Biochemist: Which surface of the target does this antibody Fv cover?

Structural biologist: Mostly a face of beta strands, with adjoining loops, mixing aromatic, polar and charged side chains. The target is a lactococcin 972 family bacteriocin from Lactobacillus, possibly just one domain of it. All structures and outcomes here are computed, and none has been confirmed by experiment.

Biochemist: The target sequence is: MAATVYAQGGTWDYGVGNTYVWSYYSHNGRTHSASVKGNYSTSSGWTRPGVTARDSATKAWMGNQSSYNVK

The starting Fv, numbered sequentially along each chain, is: VH: EVQLVQSGAEVKKPGSSVKVSCKASGYTFTDYDMNWVRQAPGQGLEWMGEITLKNGDTFYAQKFQGRVTITADKSTSTAYMELSSLRSEDTAVYYCARDKFKRTPPTLFAYWGQGTTVTVSS VL: DIQMTQSPSSLSASVGDRVTITCRISENIYDRLAWYQQKPGKAPKLLIYAASLLVDGVPSRFSGSGSGTDFTLTISSLQPEDFATYYCQHSYTATPTFGQGTKLEIK

Computed backbone of the complex, before any changes:
Amino acid sequence: MAATVYAQGGTWDYGVGNTYVWSYYSHNGRTHSASVKGNYSTSSGWTRPGVTARDSATKAWMGNQSSYNVK
Amino acid sequence: EVQLVQSGAEVKKPGSSVKVSCKASGYTFTDYDMNWVRQAPGQGLEWMGEITLKNGDTFYAQKFQGRVTITADKSTSTAYMELSSLRSEDTAVYYCARDKFKRTPPTLFAYWGQGTTVTVSS
Amino acid sequence: DIQMTQSPSSLSASVGDRVTITCRISENIYDRLAWYQQKPGKAPKLLIYAASLLVDGVPSRFSGSGSGTDFTLTISSLQPEDFATYYCQHSYTATPTFGQGTKLEIK
């Protein structure tokens, strides 16, 4: 499953494939981040405007999550 | 069958530019990212950059920022890498490589071109 | 900066030997590690991704293990076609980075 949506002034590309759960988020005006929960939870960390925040993890059997945040 | 066929060997003088092509077949060209990786004689592998063919966005390794330009022609299913201001340490084999997965999770180089030798000498 | 070190730099072994190559990373990268094989004059070949997942068509004598900072590639019974250089690669950051390589030579 995959989606690309406009969210909180930015573009959010996220989903889960055969192996990975991912979250990509870009925002041209605000500091932002991308995060996932799969077999483990990780984050891109805070990313400056104009640069895409990218994060992924190996997927869990269930309960995979993708998220983003804007400062 | 996925195939990546690169242009032929080049001999270049310092200060010039080189543009290497990579023609893709056997898959939907715009579904996957294309990457460029080089290898100097007797040395390891060094990622140079990528192009996301879905939207044309590029991302370059910091070392090559300002000297590398990665482009693509969707009508011919061909990616290009141009490296400017060549120096002798740019002598290497240059590879195009396709990601394993359609979405851009961790970069994994599953399919490779045959390599293009670029020799920079005076 | 994330530092990445393969060990050993080179290794001599005989057909039938079990060989182990290691890759150490300065930060926790979870399972975000891949292994490649490269023969002289040829492009690299992806063997293993996500630390332990074997690519279809790669012989089962190859295996990967580890998580966090320490990873290993094991060849359980070395074959003549396995003499090559092996590279680890992480994609923990947006910039894919390769280890320096381990050359596996015939003894």

The first mutant changes heavy-chain asparagine 55 to tyrosine. What happens?

Structural biologist: Asn55, in CDR-H2, has no stable contact. The change is predicted to boost binding and enters the parent sequence. The tyrosine packs against target Tyr24 and Thr52, and salt bridges appear from heavy-chain Asp33 to target Arg54 and from heavy-chain Lys54 to target Asp13. The larger ring probably reaches surface that asparagine cannot.

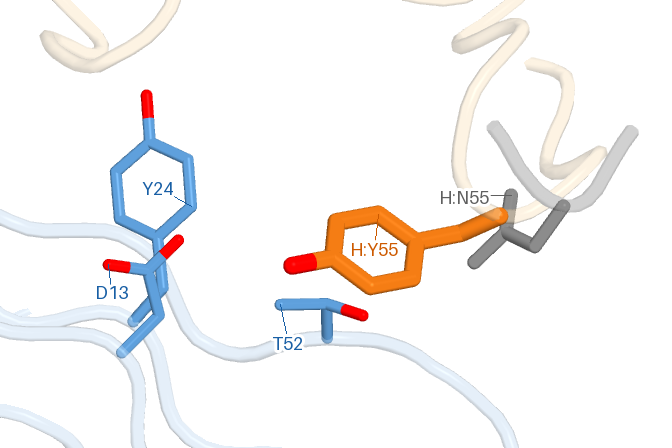
Heavy-chain asparagine 55 to tyrosine, with the old side chain gray, the new one orange, and target Asp13, Tyr24 and Thr52 blue. These views use one predicted model apiece and draw its polar contacts as dashes; the text follows the consensus of the predictions, so the two can differ.

Biochemist: What about heavy-chain glutamate 50 to leucine?

Structural biologist: Glu50 forms a salt bridge with target Arg54. Predicted affinity is lower than for the parent sequence. Leucine only grazes the arginine, and the missing negative charge is the likely cost.

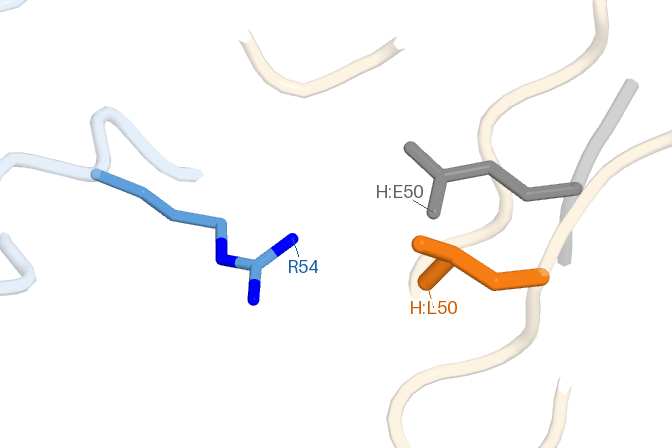
Heavy-chain glutamate 50 to leucine, beside target Arg54.

Biochemist: And heavy-chain threonine 107 to histidine?

Structural biologist: This CDR-H3 threonine makes no lasting contact. The change is predicted to be tolerated, without gain, so it is not kept. Histidine brushes target Arg54, while contacts gained and lost elsewhere in the loop may cancel.

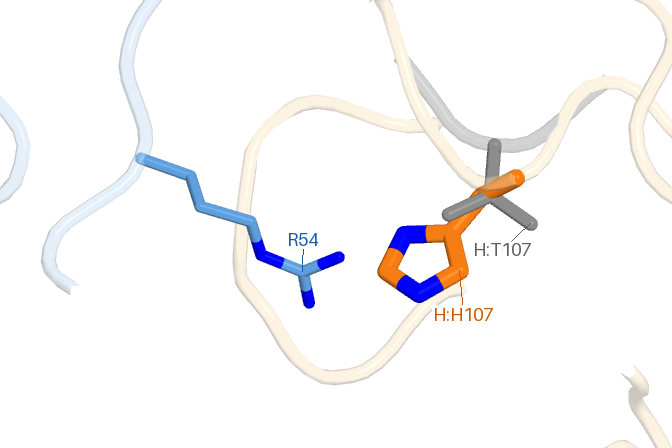
Heavy-chain threonine 107 to histidine, near target Arg54.

Biochemist: Next door, heavy-chain leucine 108 to arginine?

Structural biologist: Leu108 lightly touches target Tyr20. The calculation strongly disfavors this mutant. No reliable bound arrangement emerges, so contacts cannot explain it; perhaps a long, charged side chain upsets the base of CDR-H3.

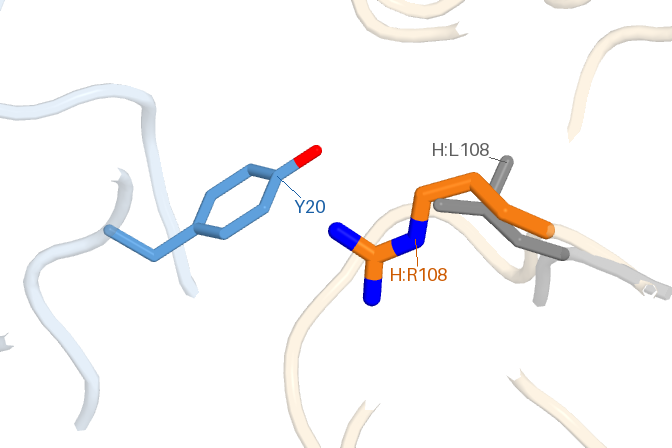
Heavy-chain leucine 108 to arginine, overlaid on the parent pose near target Tyr20.

Biochemist: What does light-chain tyrosine 30 to phenylalanine do?

Structural biologist: Tyr30, in CDR-L1, rests against target Tyr40 and Thr42. Predicted affinity is essentially unchanged, and the parent sequence keeps tyrosine. Phenylalanine packs against the same residues, suggesting that the hydroxyl adds little.

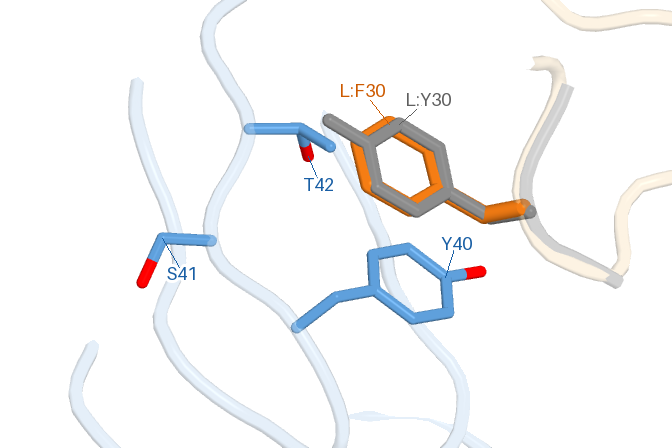
Light-chain tyrosine 30 to phenylalanine, with target Tyr40, Ser41 and Thr42.

Biochemist: How about heavy-chain aspartate 57 to leucine?

Structural biologist: Asp57, in CDR-H2, hydrogen-bonds to the backbone of target Thr52. The change is predicted to diminish binding. Leucine is similar in size but cannot make that bond and scarcely meets Thr52, which probably explains the loss.

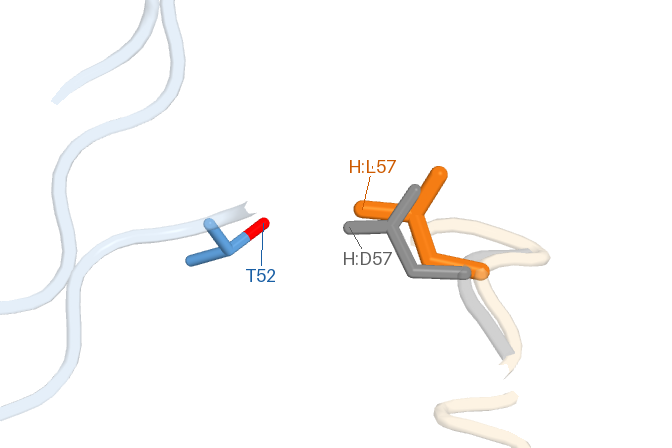
Heavy-chain aspartate 57 to leucine, beside target Thr52.

Biochemist: Suppose we change heavy-chain phenylalanine 101 to glycine.

Structural biologist: Phe101 packs against target Tyr20, and removing it is predicted to be damaging. Glycine makes no steady contact. Heavy-chain Pro105 and light-chain Tyr49 now meet Tyr20, but apparently cannot make up for the lost ring.

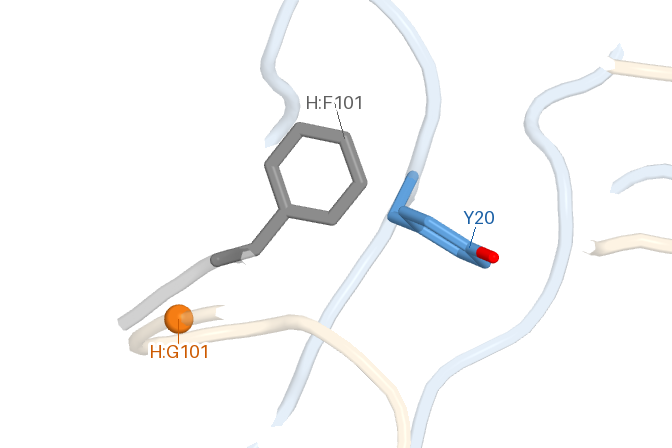
Heavy-chain phenylalanine 101 to glycine, beside target Tyr20.

Biochemist: And heavy-chain lysine 54 to aspartate?

Structural biologist: In the parent sequence, Lys54 pairs with target Asp13. The charge reversal is disfavored by the calculation. The new aspartate has no stable partner, as expected when a salt bridge gives way to like charges.

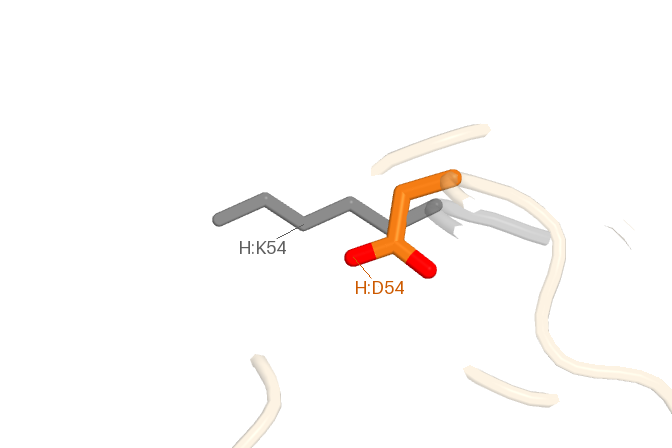
Heavy-chain lysine 54 to aspartate, with no target residue close enough to draw.

Biochemist: What if we change heavy-chain aspartate 57 to arginine?

Structural biologist: The contact at stake is the hydrogen bond to the target Thr52 backbone. Predicted affinity is lower. Arginine bonds to the backbone of target Gly50 instead, and heavy-chain Tyr55 loses its packing on target Tyr24. The substitute bond seems a poor exchange.

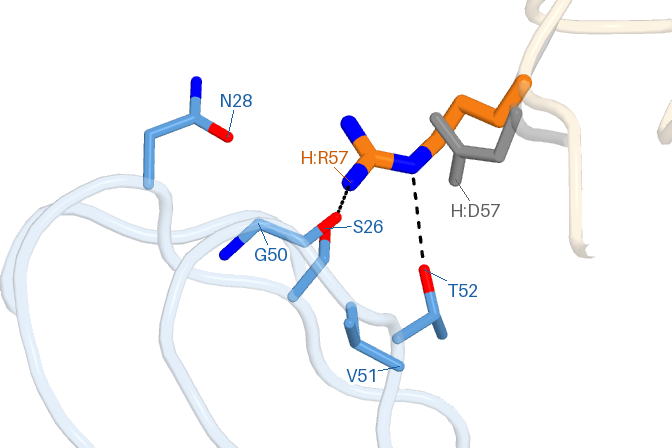
Heavy-chain aspartate 57 to arginine, with target Ser26, Asn28, Gly50, Val51 and Thr52.

Biochemist: What about heavy-chain threonine 104 to glycine?

Structural biologist: Thr104 packs against target Tyr20, and its backbone hydrogen-bonds to target Tyr24. The change is predicted to be advantageous, so Gly104 joins Tyr55 in the parent sequence. The backbone bond survives. Heavy-chain Pro105 trades other contacts for Tyr20, which light-chain Tyr49 also reaches. Losing the branched side chain may let the loop settle more comfortably.

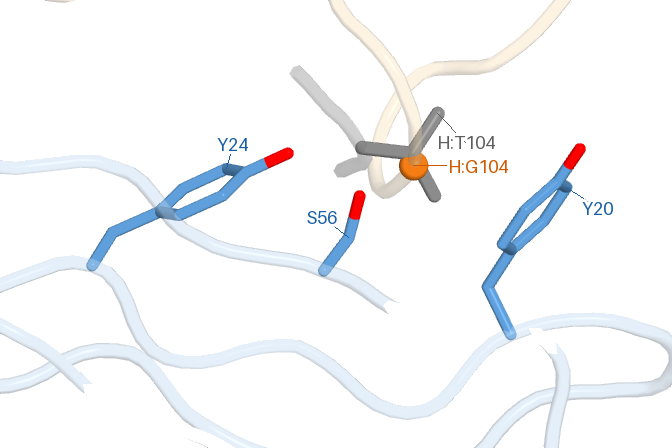
Heavy-chain threonine 104 to glycine, with target Tyr20, Tyr24 and Ser56.

Biochemist: Now two together: heavy-chain arginine 103 to methionine and light-chain isoleucine 29 to alanine.

Structural biologist: Arg103 lies against target Asp13, Trp22 and Tyr24 and forms a salt bridge with Asp13; Ile29 has no steady contact. The pair is predicted to be neutral and is not carried forward. Methionine keeps the packing without the salt bridge, and alanine stays out of contact. A long side chain may matter more than charge at 103, though neither change is tested alone.

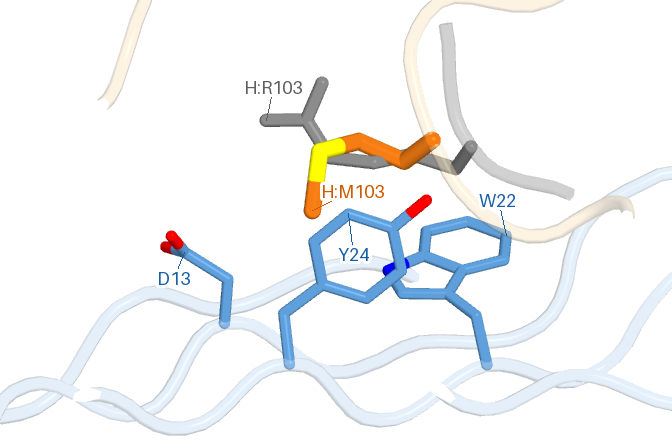
Heavy-chain arginine 103 to methionine, with target Asp13, Trp22 and Tyr24.

Biochemist: And heavy-chain proline 105 to asparagine with light-chain aspartate 31 to glutamate?

Structural biologist: Pro105 sits against target Tyr20, while Asp31 packs against and hydrogen-bonds to target Tyr40 and Thr58. Together the changes are predicted to be severely damaging. The model finds no trustworthy pose, and this mutant alone cannot say which change is responsible.

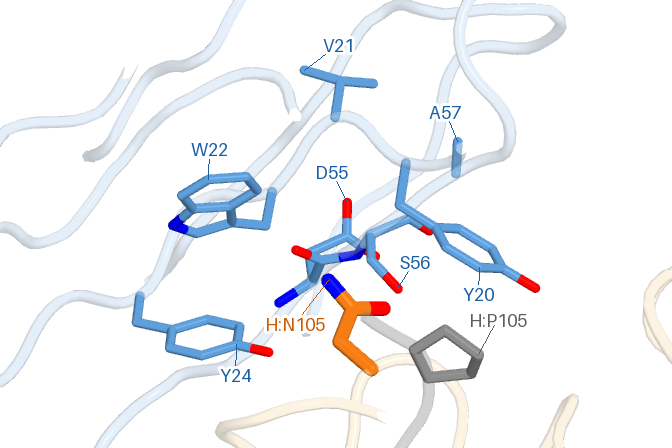
Heavy-chain proline 105 to asparagine, overlaid on the parent pose among target residues including Tyr20, Trp22, Tyr24 and Ser56.

Biochemist: How does heavy-chain lysine 100 to leucine fare?

Structural biologist: Lys100 has no persistent contact with the target. Predicted affinity stays about level, and lysine remains. Leucine makes no contact either, so this side chain probably contributes little directly.

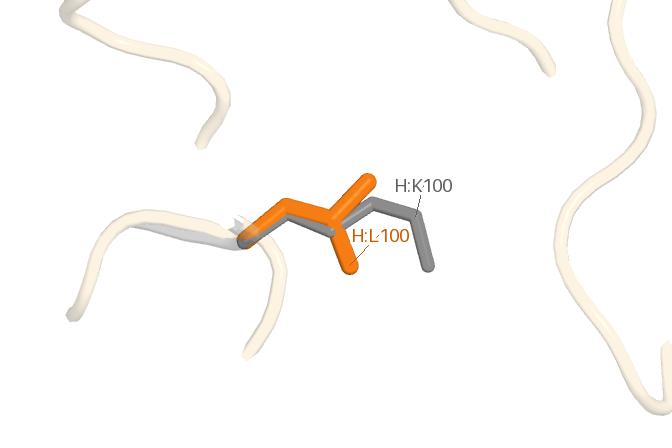
Heavy-chain lysine 100 to leucine, with no target residue within drawing range.

Biochemist: And heavy-chain lysine 102 to arginine?

Structural biologist: Lys102 just skims target Tyr24. The change is predicted to diminish binding. Arginine finds no stable contact, while heavy-chain Arg103 loses packing on target Asp13 and light-chain Tyr49 leaves target Tyr20. The cost may be indirect, through the loop's position.

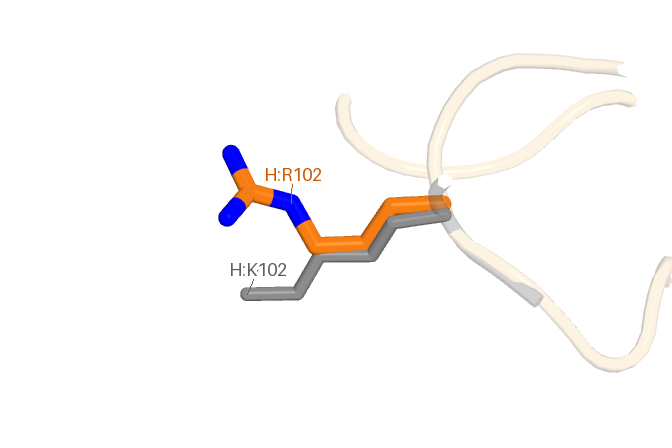
Heavy-chain lysine 102 to arginine, with no target residue near enough to show.

Biochemist: What about light-chain aspartate 31 to glutamate by itself?

Structural biologist: Asp31 has its hydrogen bonds and packing with target Tyr40 and Thr58. Predicted affinity is much lower. Glutamate keeps the packing and the Thr58 bond but loses the Tyr40 bond, and light-chain Arg32 stops packing on target Thr42. The extra methylene seems too long for this site. This change could account for the double mutant's result, leaving the role of heavy-chain Pro105 unresolved.

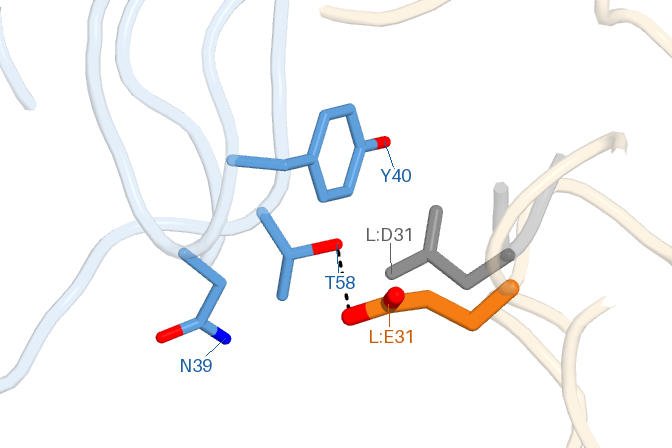
Light-chain aspartate 31 to glutamate, with target Asn39, Tyr40 and Thr58.

Biochemist: Then light-chain alanine 94 to asparagine with light-chain proline 96 to alanine?

Structural biologist: Neither CDR-L3 residue has a steady contact. The pair is favored by the calculation, and both enter the parent sequence. Asn94 hydrogen-bonds to target Arg54, light-chain Thr93 gains packing there, and Ala96 stays out of contact. The new bond may help, as may a loop freed of its proline, but the credit cannot be divided.

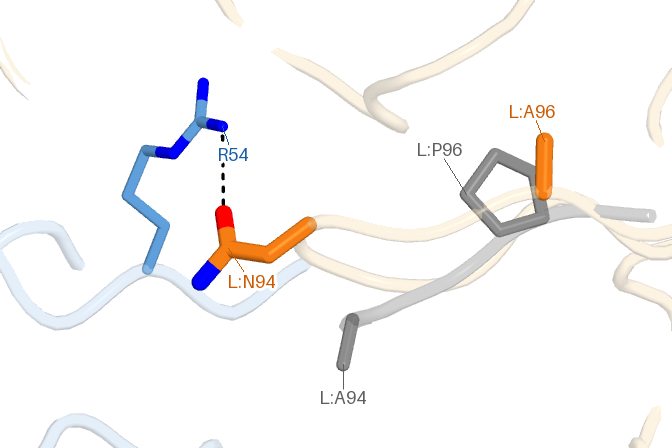
Light-chain alanine 94 to asparagine and proline 96 to alanine, with target Arg54.

Biochemist: What does heavy-chain aspartate 57 to tryptophan do?

Structural biologist: Asp57 now packs against target Val51 as well as bonding to the Thr52 backbone. The calculation disfavors the change. Tryptophan lies against target Ser26 and Thr52, while heavy-chain Tyr55 and Phe59 lose their packing on target Thr52 and Val51, respectively. Like leucine and arginine, it gives up the Thr52 backbone bond, the likely common cost.

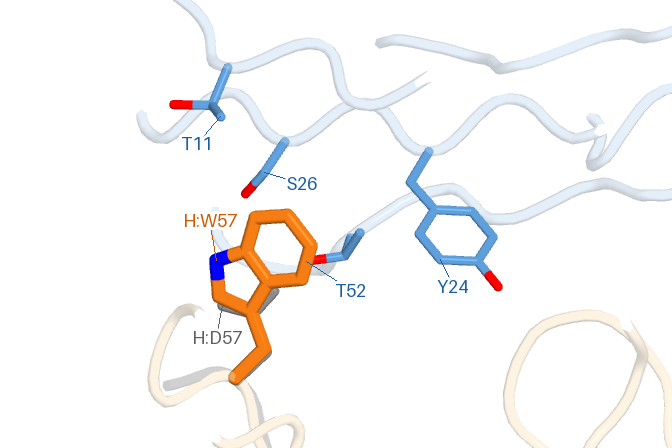
Heavy-chain aspartate 57 to tryptophan, with target Thr11, Tyr24, Ser26 and Thr52.

Biochemist: And light-chain alanine 50 to phenylalanine?

Structural biologist: Ala50, in CDR-L2, makes glancing contact with target Tyr20 and Thr58. The change is predicted to diminish binding sharply. The ring packs against both, but light-chain Tyr49 loses target Tyr20 and heavy-chain Arg103 loses target Tyr24. The added bulk probably crowds the interface.

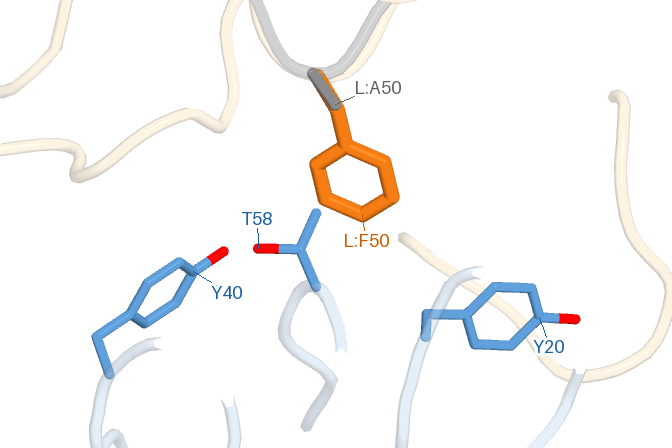
Light-chain alanine 50 to phenylalanine, with target Tyr20, Tyr40 and Thr58.

Biochemist: Which design comes out best overall?

Structural biologist: The one combining heavy-chain Tyr55 and Gly104 with light-chain Asn94 and Ala96. Its predicted affinity is much higher than that of the starting Fv, and its interface is modelled with confidence.

Its sequence is: VH: EVQLVQSGAEVKKPGSSVKVSCKASGYTFTDYDMNWVRQAPGQGLEWMGEITLKYGDTFYAQKFQGRVTITADKSTSTAYMELSSLRSEDTAVYYCARDKFKRGPPTLFAYWGQGTTVTVSS VL: DIQMTQSPSSLSASVGDRVTITCRISENIYDRLAWYQQKPGKAPKLLIYAASLLVDGVPSRFSGSGSGTDFTLTISSLQPEDFATYYCQHSYTNTATFGQGTKLEIK

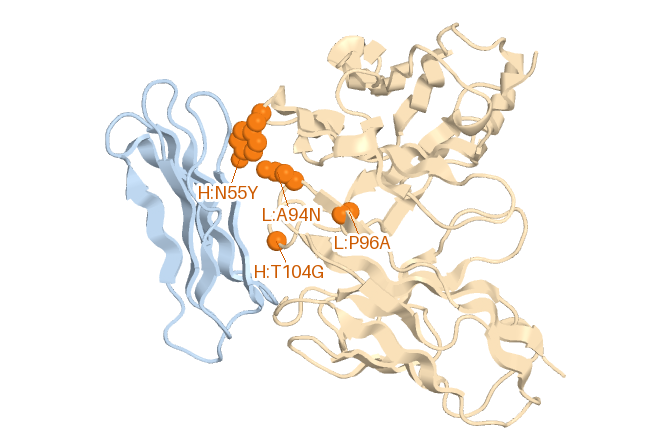
The final complex, with the target pale blue, the binder pale orange and side chains that differ from the start as orange spheres.

Biochemist: So what does this target want from a binder?

Structural biologist: The predictions favor complementary charges: heavy-chain Asp33 and Glu50 around target Arg54, heavy-chain Lys54 facing target Asp13, and light-chain Arg32 paired with target Asp55. Light-chain Asn94, introduced together with Ala96, gives Arg54 another polar partner.

They favor aromatic rings at heavy-chain 101 against target Tyr20, heavy-chain 55 against target Thr52, and light-chain 30 against target Tyr40 and Thr42. A long side chain at heavy-chain 103 covers target Trp22 and Tyr24, and glycine suits heavy-chain 104, whose backbone bonds to target Tyr24 and Ser56. Short aspartates are preferred at heavy-chain 57, for the target Thr52 backbone, and light-chain 31, for target Tyr40 and Thr58.

The calculations argue against removing the charge at heavy-chain 50, reversing it at heavy-chain 54, or placing arginine at heavy-chain 102. Above all, they disfavor lengthening light-chain Asp31, putting a bulky ring at light-chain 50, and placing arginine at heavy-chain 108.